Interface edits in a nanobody designed against a MobA/MobL protein

The starting design was a nanobody (VHH) modelled with all three binding loops (CDRs) against a MobA/MobL domain-containing protein from Eubacteriales.

Target sequence: MAIYHLEAKVVSRGAGRSAVAASAYLSCSRLYNDYDGIQHDYTKKQGLVWQEVFLPEYAPQEWQDREKLWNAVEEVETAKDSRLAREFVVALPIELNREEQIELLQEFIREQFVADGMCADAAIHDTDGRNPHAHILLTVRPLDEQGHWQYKTEKEYLCMRNGEERGFTAAEFKAAQNERWEKQYPYKVGKKKVYMVPSEADAQGLARADKHPKSTRYGRQNPYLRALEQ

Starting nanobody: QVQLQESGGGLVQPGGSLRLSCAASGFFFKLYDMYWVRQAPEKGLEWVSTISFIRKRTYYKDSVKGRFTVSRDNAKNTLYLQMNSLKPEDAAQYYCARAKIFFGGIGNRGQGTQVTVSS

Folding the sequences together gives this model.
Amino acid sequence: MAIYHLEAKVVSRGAGRSAVAASAYLSCSRLYNDYDGIQHDYTKKQGLVWQEVFLPEYAPQEWQDREKLWNAVEEVETAKDSRLAREFVVALPIELNREEQIELLQEFIREQFVADGMCADAAIHDTDGRNPHAHILLTVRPLDEQGHWQYKTEKEYLCMRNGEERGFTAAEFKAAQNERWEKQYPYKVGKKKVYMVPSEADAQGLARADKHPKSTRYGRQNPYLRALEQ
Amino acid sequence: QVQLQESGGGLVQPGGSLRLSCAASGFFFKLYDMYWVRQAPEKGLEWVSTISFIRKRTYYKDSVKGRFTVSRDNAKNTLYLQMNSLKPEDAAQYYCARAKIFFGGIGNRGQGTQVTVSS
């Protein structure tokens, strides 16, 4: 079986990074960041063999200009330490020709991210034909079907049923209320806090340690987004 | 939209043969490793066979080696499993599956086709 090497990172302003700078770097271009007034010029960088901006159909079409896309991201992310983008780097199979590498990457981005409303900026770099790799810069926020930015993550409660754990948004949990899923809460077990469902804890006479259920803010069924949870 | 449709299942006597097909659409079939997996009643999903996109290399679970043959026709976007010398323990719902892109392992799968082996 083929083993792929995929690296995932968060681009944050708090770590001294810029989404506009990251886009300029992957696209070997010169872009201006309205947020901080800095121009980023990577026009002398070599190795770029393909690039494409990916938008949901309902996104502003002017965002096909990557400078406008990433400046829109910088604008909506007002905090000094905001998470601005997700970055993926993947080594491409050298056994594929360039057209096949592009097709695979396009399918990946459209299927995994754009279908959920995120925008992406991608490039293939290969300076000598021996180590082709893709860089993908992905918005943290999806768009709704009106083309407006949504929240960065949707909170999911990690619920249990018969030993199975599954993430539910608040709306999904309400819709599934007759399917016997239970939120997990922290309970006092000696000096430790242990997450368990109320039905199990009540049977043991345990006291709840906190009213806040076990939850996550990463994508529930997208393993690539879950890789950033750590 | 990824679609995978299995066919060719049925009832067969021990020692018999079946040929399963999987029609694929909605993705560039030739670029993906493809899998056959199966699930018997009250059992988990069990890997059966893999055919890679690179050089069409084939891999089999030990219990089916020599009896099963996986193949693909990239021009027809179709995956096959030739099953010979079928045993009662081969009875299961059989699924074809596409690899997850870049992450590895078994991804999208079809609805499956039932293989029943009874004496």

Residues are numbered sequentially along each chain, not by an antibody scheme. In CDR1, Phe28, Lys30, Leu31 and Tyr32 lay along an acidic target helix bearing Glu100, Glu103, Leu104 and Glu107. In CDR2, Phe53 and Ile54 met a target loop at Leu96 and Glu95. In CDR3, Arg98 paired with target Glu111, while Ile101, Phe102 and Phe103 covered a largely hydrophobic surface including target Val90, Phe108 and Tyr224. All structures and outcomes here came from computational prediction, and none was measured in an experiment.

1. Phe102→Leu, in CDR3, came out behind the starting design in the prediction. The phenyl ring had nestled among target Tyr4, Leu6, Val90, Leu92, Leu104, Leu105 and Phe108, whereas the leucine candidate could not be placed reliably. Leucine is also hydrophobic, but may have been too small to fill this pocket.

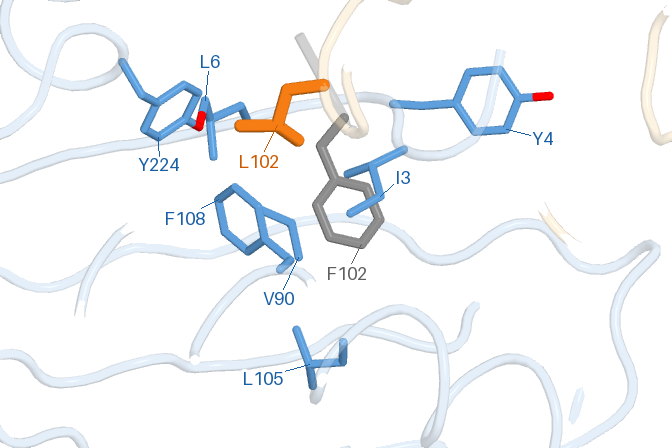
Binder Phe102→Leu near target Tyr4, Val90 and Phe108, with the old side chain gray, the new one orange and target residues blue. In every panel, a dashed line is a polar contact in that particular model; the text goes by what most predictions agree on, which may be fewer bonds.

2. With Phe28→Thr, in CDR1, computed binding went up sharply. Phenylalanine had rested against target Glu103 and Glu107; threonine hydrogen-bonded to both and kept the backbone hydrogen bond to Glu107. A small hydroxyl donor probably suited these carboxylates better than a nonpolar ring. Elsewhere, binder Leu31 gained contact with target Glu103, and binder Asp33 and Phe53 with target Ala2. This candidate became the current lead.

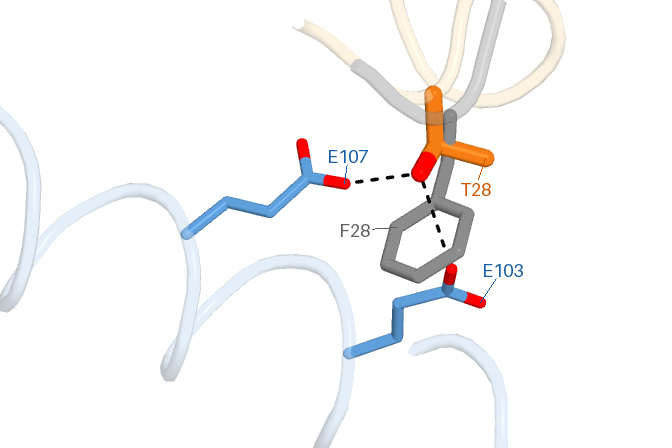
Binder Phe28→Thr beside target Glu103 and Glu107.

3. Thr50→Tyr and Phe53→Met, made together in CDR2, gave a better predicted binder. Position 50 exchanged contact with target Met1 for a hydrogen bond to the backbone of target Ala2. Met53 stayed against target Pro93 and Leu96 but no longer reached Ala2, and binder Tyr59 lost its hydrogen bond to the target's Met1 backbone. This comparison alone could not credit either edit, and both were carried forward.

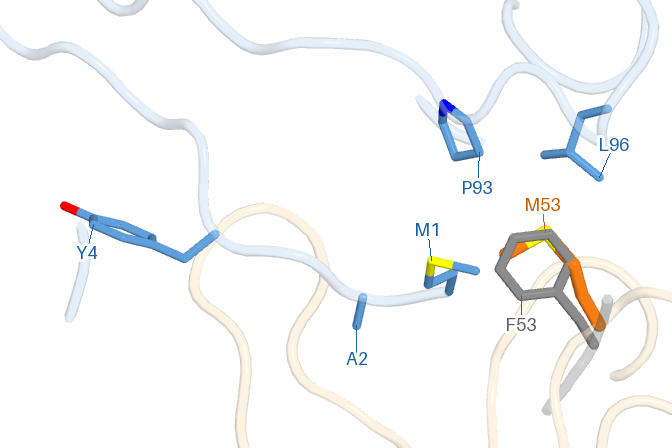
Binder Phe53→Met with target Ala2, Pro93 and Leu96.

4. Leu31→Val, in CDR1, was expected to reduce affinity greatly. Leucine had spanned target Leu96, Glu100, Glu103 and Leu104. With valine the nanobody shifted, bringing this residue against target Pro223 with a backbone hydrogen bond to Tyr224. Binder Thr28 lost its bond to target Glu103, and binder Met53 left target Pro93. The shorter, beta-branched side chain may have been unable to hold CDR1 on the helix.

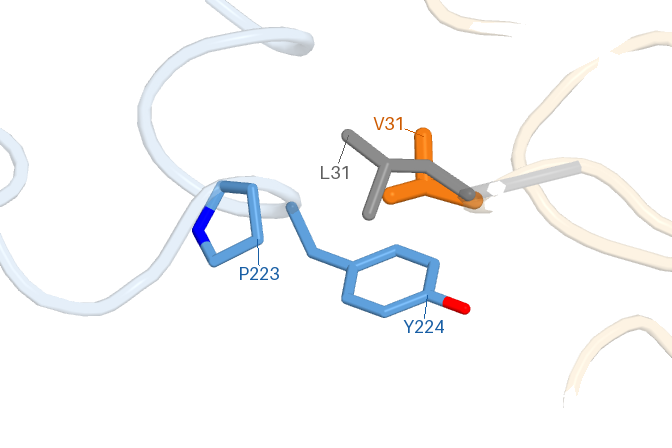
Binder Leu31→Val near target Pro223 and Tyr224, with the old binder laid onto the new pose.

5. Phe102→Leu, now made in the current lead, sent computed binding far down. The ring had contacted target Val90, Leu92 and Phe108. Leucine kept Val90 and Phe108 but met target Tyr224 in place of Leu92, which suggested that it occupied the pocket less completely.

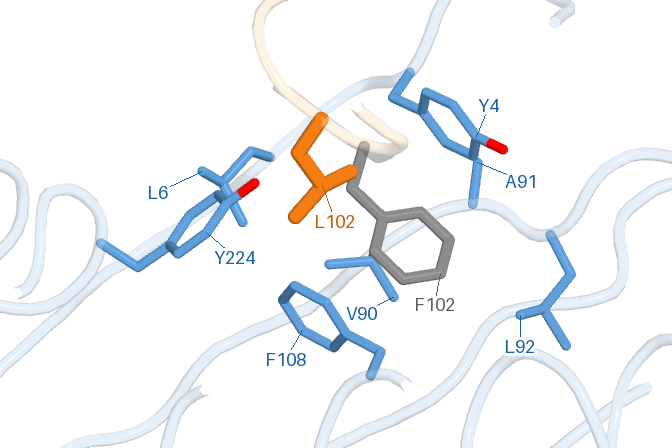
Binder Phe102→Leu among target Val90, Leu92, Phe108 and Tyr224.

6. Phe102→Gly produced a much poorer predicted binder. No side chain remained to meet target Val90, Leu92 and Phe108, and the prediction did not settle on a trustworthy arrangement. An empty pocket and a more flexible CDR3 were both plausible causes.

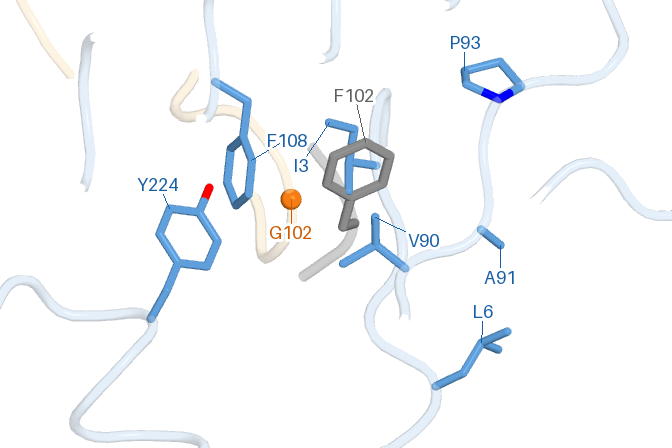
Binder Phe102→Gly with target Leu6, Val90 and Phe108.

7. The candidate with Ile101→Gly, in CDR3, fell behind the current lead in the prediction. Isoleucine had lain against target Leu104 and Phe108, its backbone hydrogen-bonded to target Tyr224. Glycine made no consistent contact, and the nanobody sat differently. Because glycine can still form backbone bonds, the side chain had probably helped position the loop as well as covering nonpolar surface.

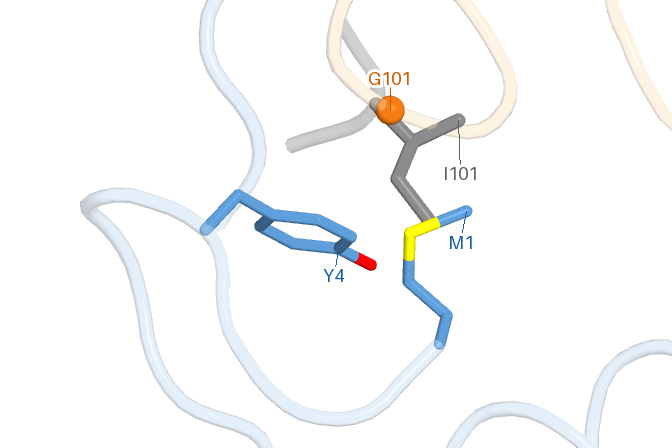
Binder Ile101→Gly near target Met1 and Tyr4, with the old binder superimposed on the new pose.

8. Phe102→Val lowered computed binding steeply. Of the ring's target partners, valine kept Phe108, lost Val90 and Leu92, and met Ile3 and Leu228 instead. Binder Ile101 lost its backbone bond to target Tyr224, binder Phe103 its contact with that residue, and binder Thr28 its bond to target Glu103. A small side chain here appeared to unsettle the wider interface.

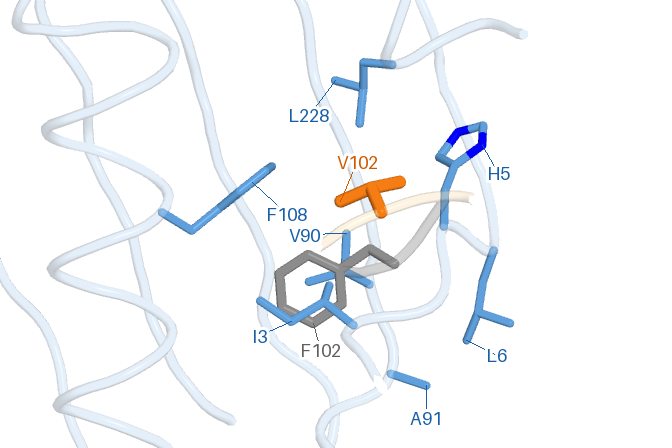
Binder Phe102→Val with target Ile3, Val90, Phe108 and Leu228.

9. Met53→Phe in CDR2 and Lys100→Trp in CDR3 were together expected to reduce affinity substantially. Phe53 contacted target Pro93 and Leu96, as methionine had. Binder Lys100 had only grazed target Tyr224, whereas tryptophan lay against Gln221, Pro223 and Tyr224. The contacts did not explain the decline, and its size could not be assigned to either edit.

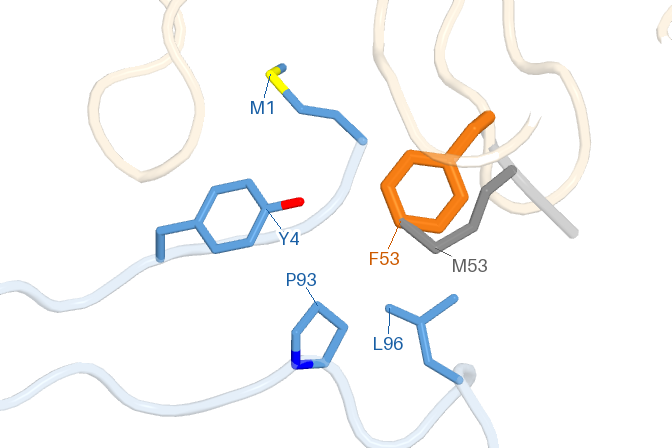
Binder Met53→Phe beside target Pro93 and Leu96.

10. Asp33→Phe, in CDR1, came out far behind in the prediction. Aspartate had made only marginal contact with target Ala2, yet with phenylalanine the nanobody's placement became uncertain. So slight a contact did not account for the loss; the ring may have crowded the target's N-terminus or the binder's own loops.

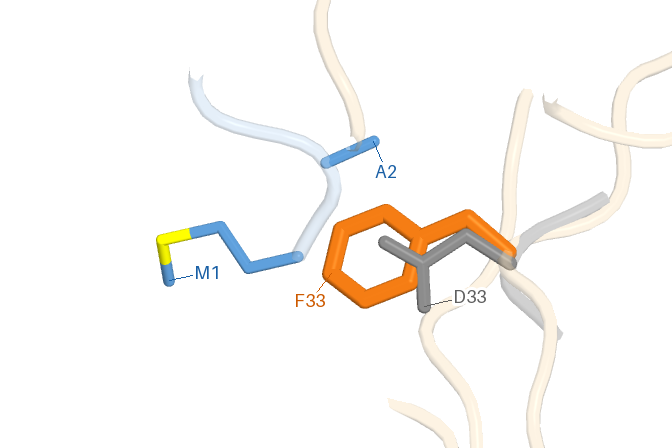
Binder Asp33→Phe near target Met1 and Ala2, with the candidate laid onto the earlier design's pose.

11. Tyr50→Trp, in CDR2, left computed binding about unchanged. The tyrosine's hydrogen bond to the backbone of target Ala2 disappeared, and tryptophan found no lasting partner, suggesting that the bond had brought little net benefit. The current lead kept Tyr50.

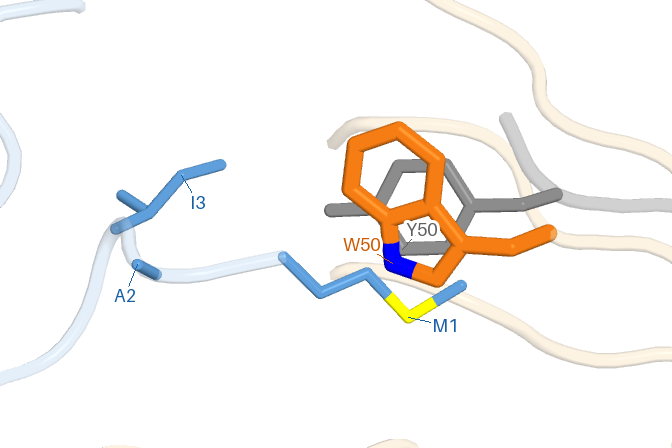
Binder Tyr50→Trp with target Met1, Ala2 and Ile3.

12. Tyr50→Thr, which restored the starting residue, was expected to enhance affinity. Threonine gave up the bond to target Ala2 and made no persistent contact itself, but binder Met53 now also reached target Glu95. The smaller residue may have let CDR2 settle against the target loop. This candidate became the current lead. It differed from candidate 2 only by Met53, so the gain in candidate 3 could now be traced to Phe53→Met.

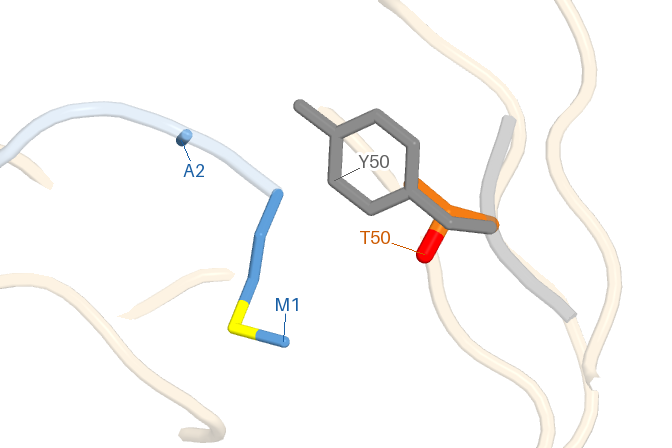
Binder Tyr50→Thr beside target Met1 and Ala2.

13. Thr28→Tyr, in CDR1, made a far poorer predicted binder. Tyrosine leaned on target Glu103 and Glu107 and kept the backbone bond to Glu107, but threonine's side-chain hydrogen bonds were gone. Binder Met53 also lost target Glu95. Tyrosine thus behaved like the original phenylalanine, probably because its hydroxyl sat too far from the backbone to stand in for threonine's.

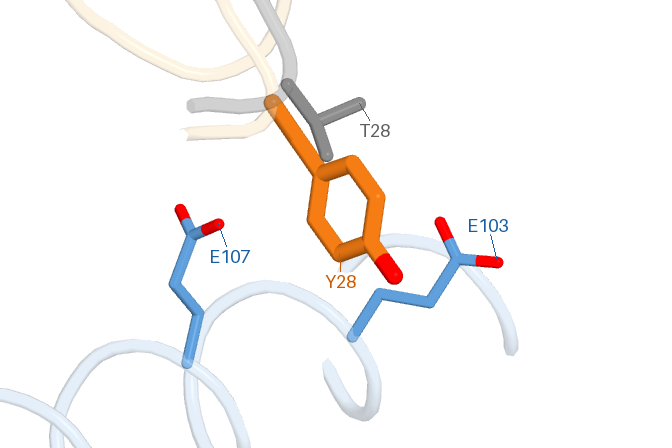
Binder Thr28→Tyr with target Glu103 and Glu107.

14. When Phe102→Leu was applied to the current lead, computed binding dropped markedly. Phenylalanine had engaged target Leu6, Val90, Leu92, Leu105 and Phe108. Leucine kept only Val90 and Phe108 of these, adding target Ile3 and Tyr224 as the nanobody moved. Binder Ile54 gained target Glu95, but binder Tyr32 no longer rested against target Glu107, and binder Met53 left target Pro93 and Glu95. The ring again seemed to anchor the whole pose.

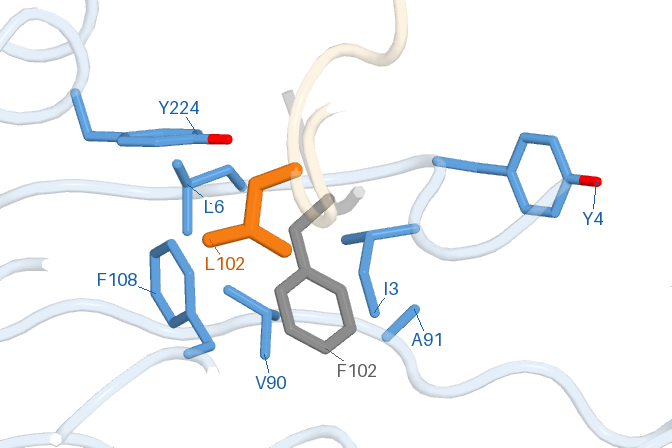
Binder Phe102→Leu among target Ile3, Val90, Phe108 and Tyr224.

15. Arg98→Tyr, in CDR3, put the candidate far behind the current lead in the prediction. The edit removed the salt bridge to target Glu111, and no dependable model of the complex emerged. A neutral, rigid ring probably could not replace a long, positively charged side chain beside the acidic helix.

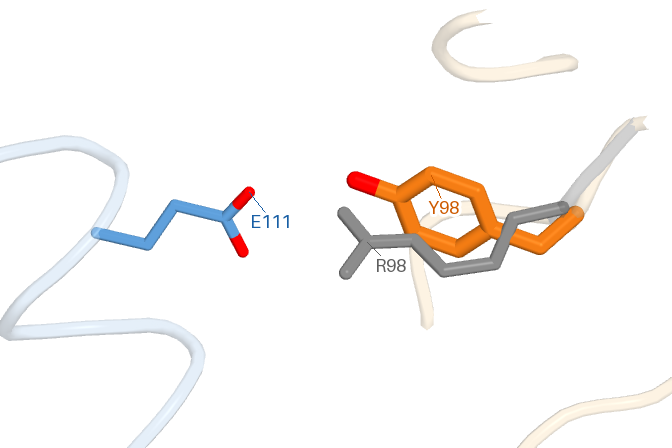
Binder Arg98→Tyr near target Glu111, with the candidate superimposed on the earlier design's pose.

Candidate 12 was the best design overall, differing from the start by Phe28→Thr and Phe53→Met. It was a far better predicted binder than the starting design, and its interface was modelled with confidence.

Final nanobody: QVQLQESGGGLVQPGGSLRLSCAASGFTFKLYDMYWVRQAPEKGLEWVSTISMIRKRTYYKDSVKGRFTVSRDNAKNTLYLQMNSLKPEDAAQYYCARAKIFFGGIGNRGQGTQVTVSS

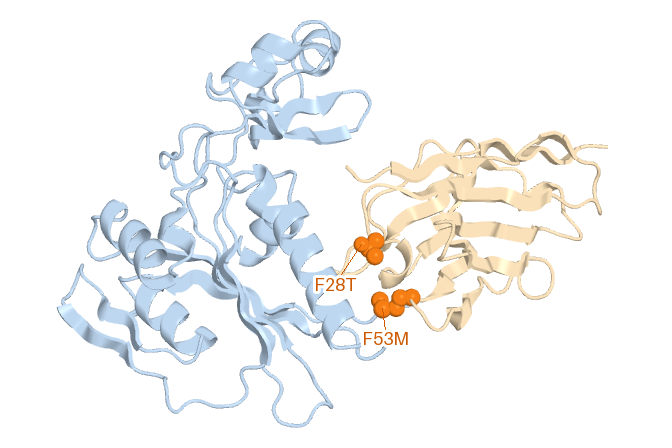
The final complex, with the target pale blue, the binder pale orange and side chains that differ from the start as orange spheres.

The predictions favored a binder with a hydrophobic anchor in CDR3 and polar partners for the target's glutamates. The anchor was Phe102, seated among target Leu6, Val90, Leu92, Leu105 and Phe108 and supported by the nonpolar Ile101. Along the acidic helix, they favored a short hydrogen-bonding threonine at binder position 28, leucine's reach at 31 and a positively charged arginine at 98. In CDR2, flexible methionine was preferred to phenylalanine at 53, and small threonine to tyrosine at 50. Binder Lys30, Tyr32, Ile54 and Phe103 also made contacts but were never varied.

The edits to avoid, by these predictions, were smaller side chains at binder positions 31, 101 and 102, and aromatic rings at 28, 33 and 98. Tryptophan at binder position 100 remained suspect, although it was never tried alone.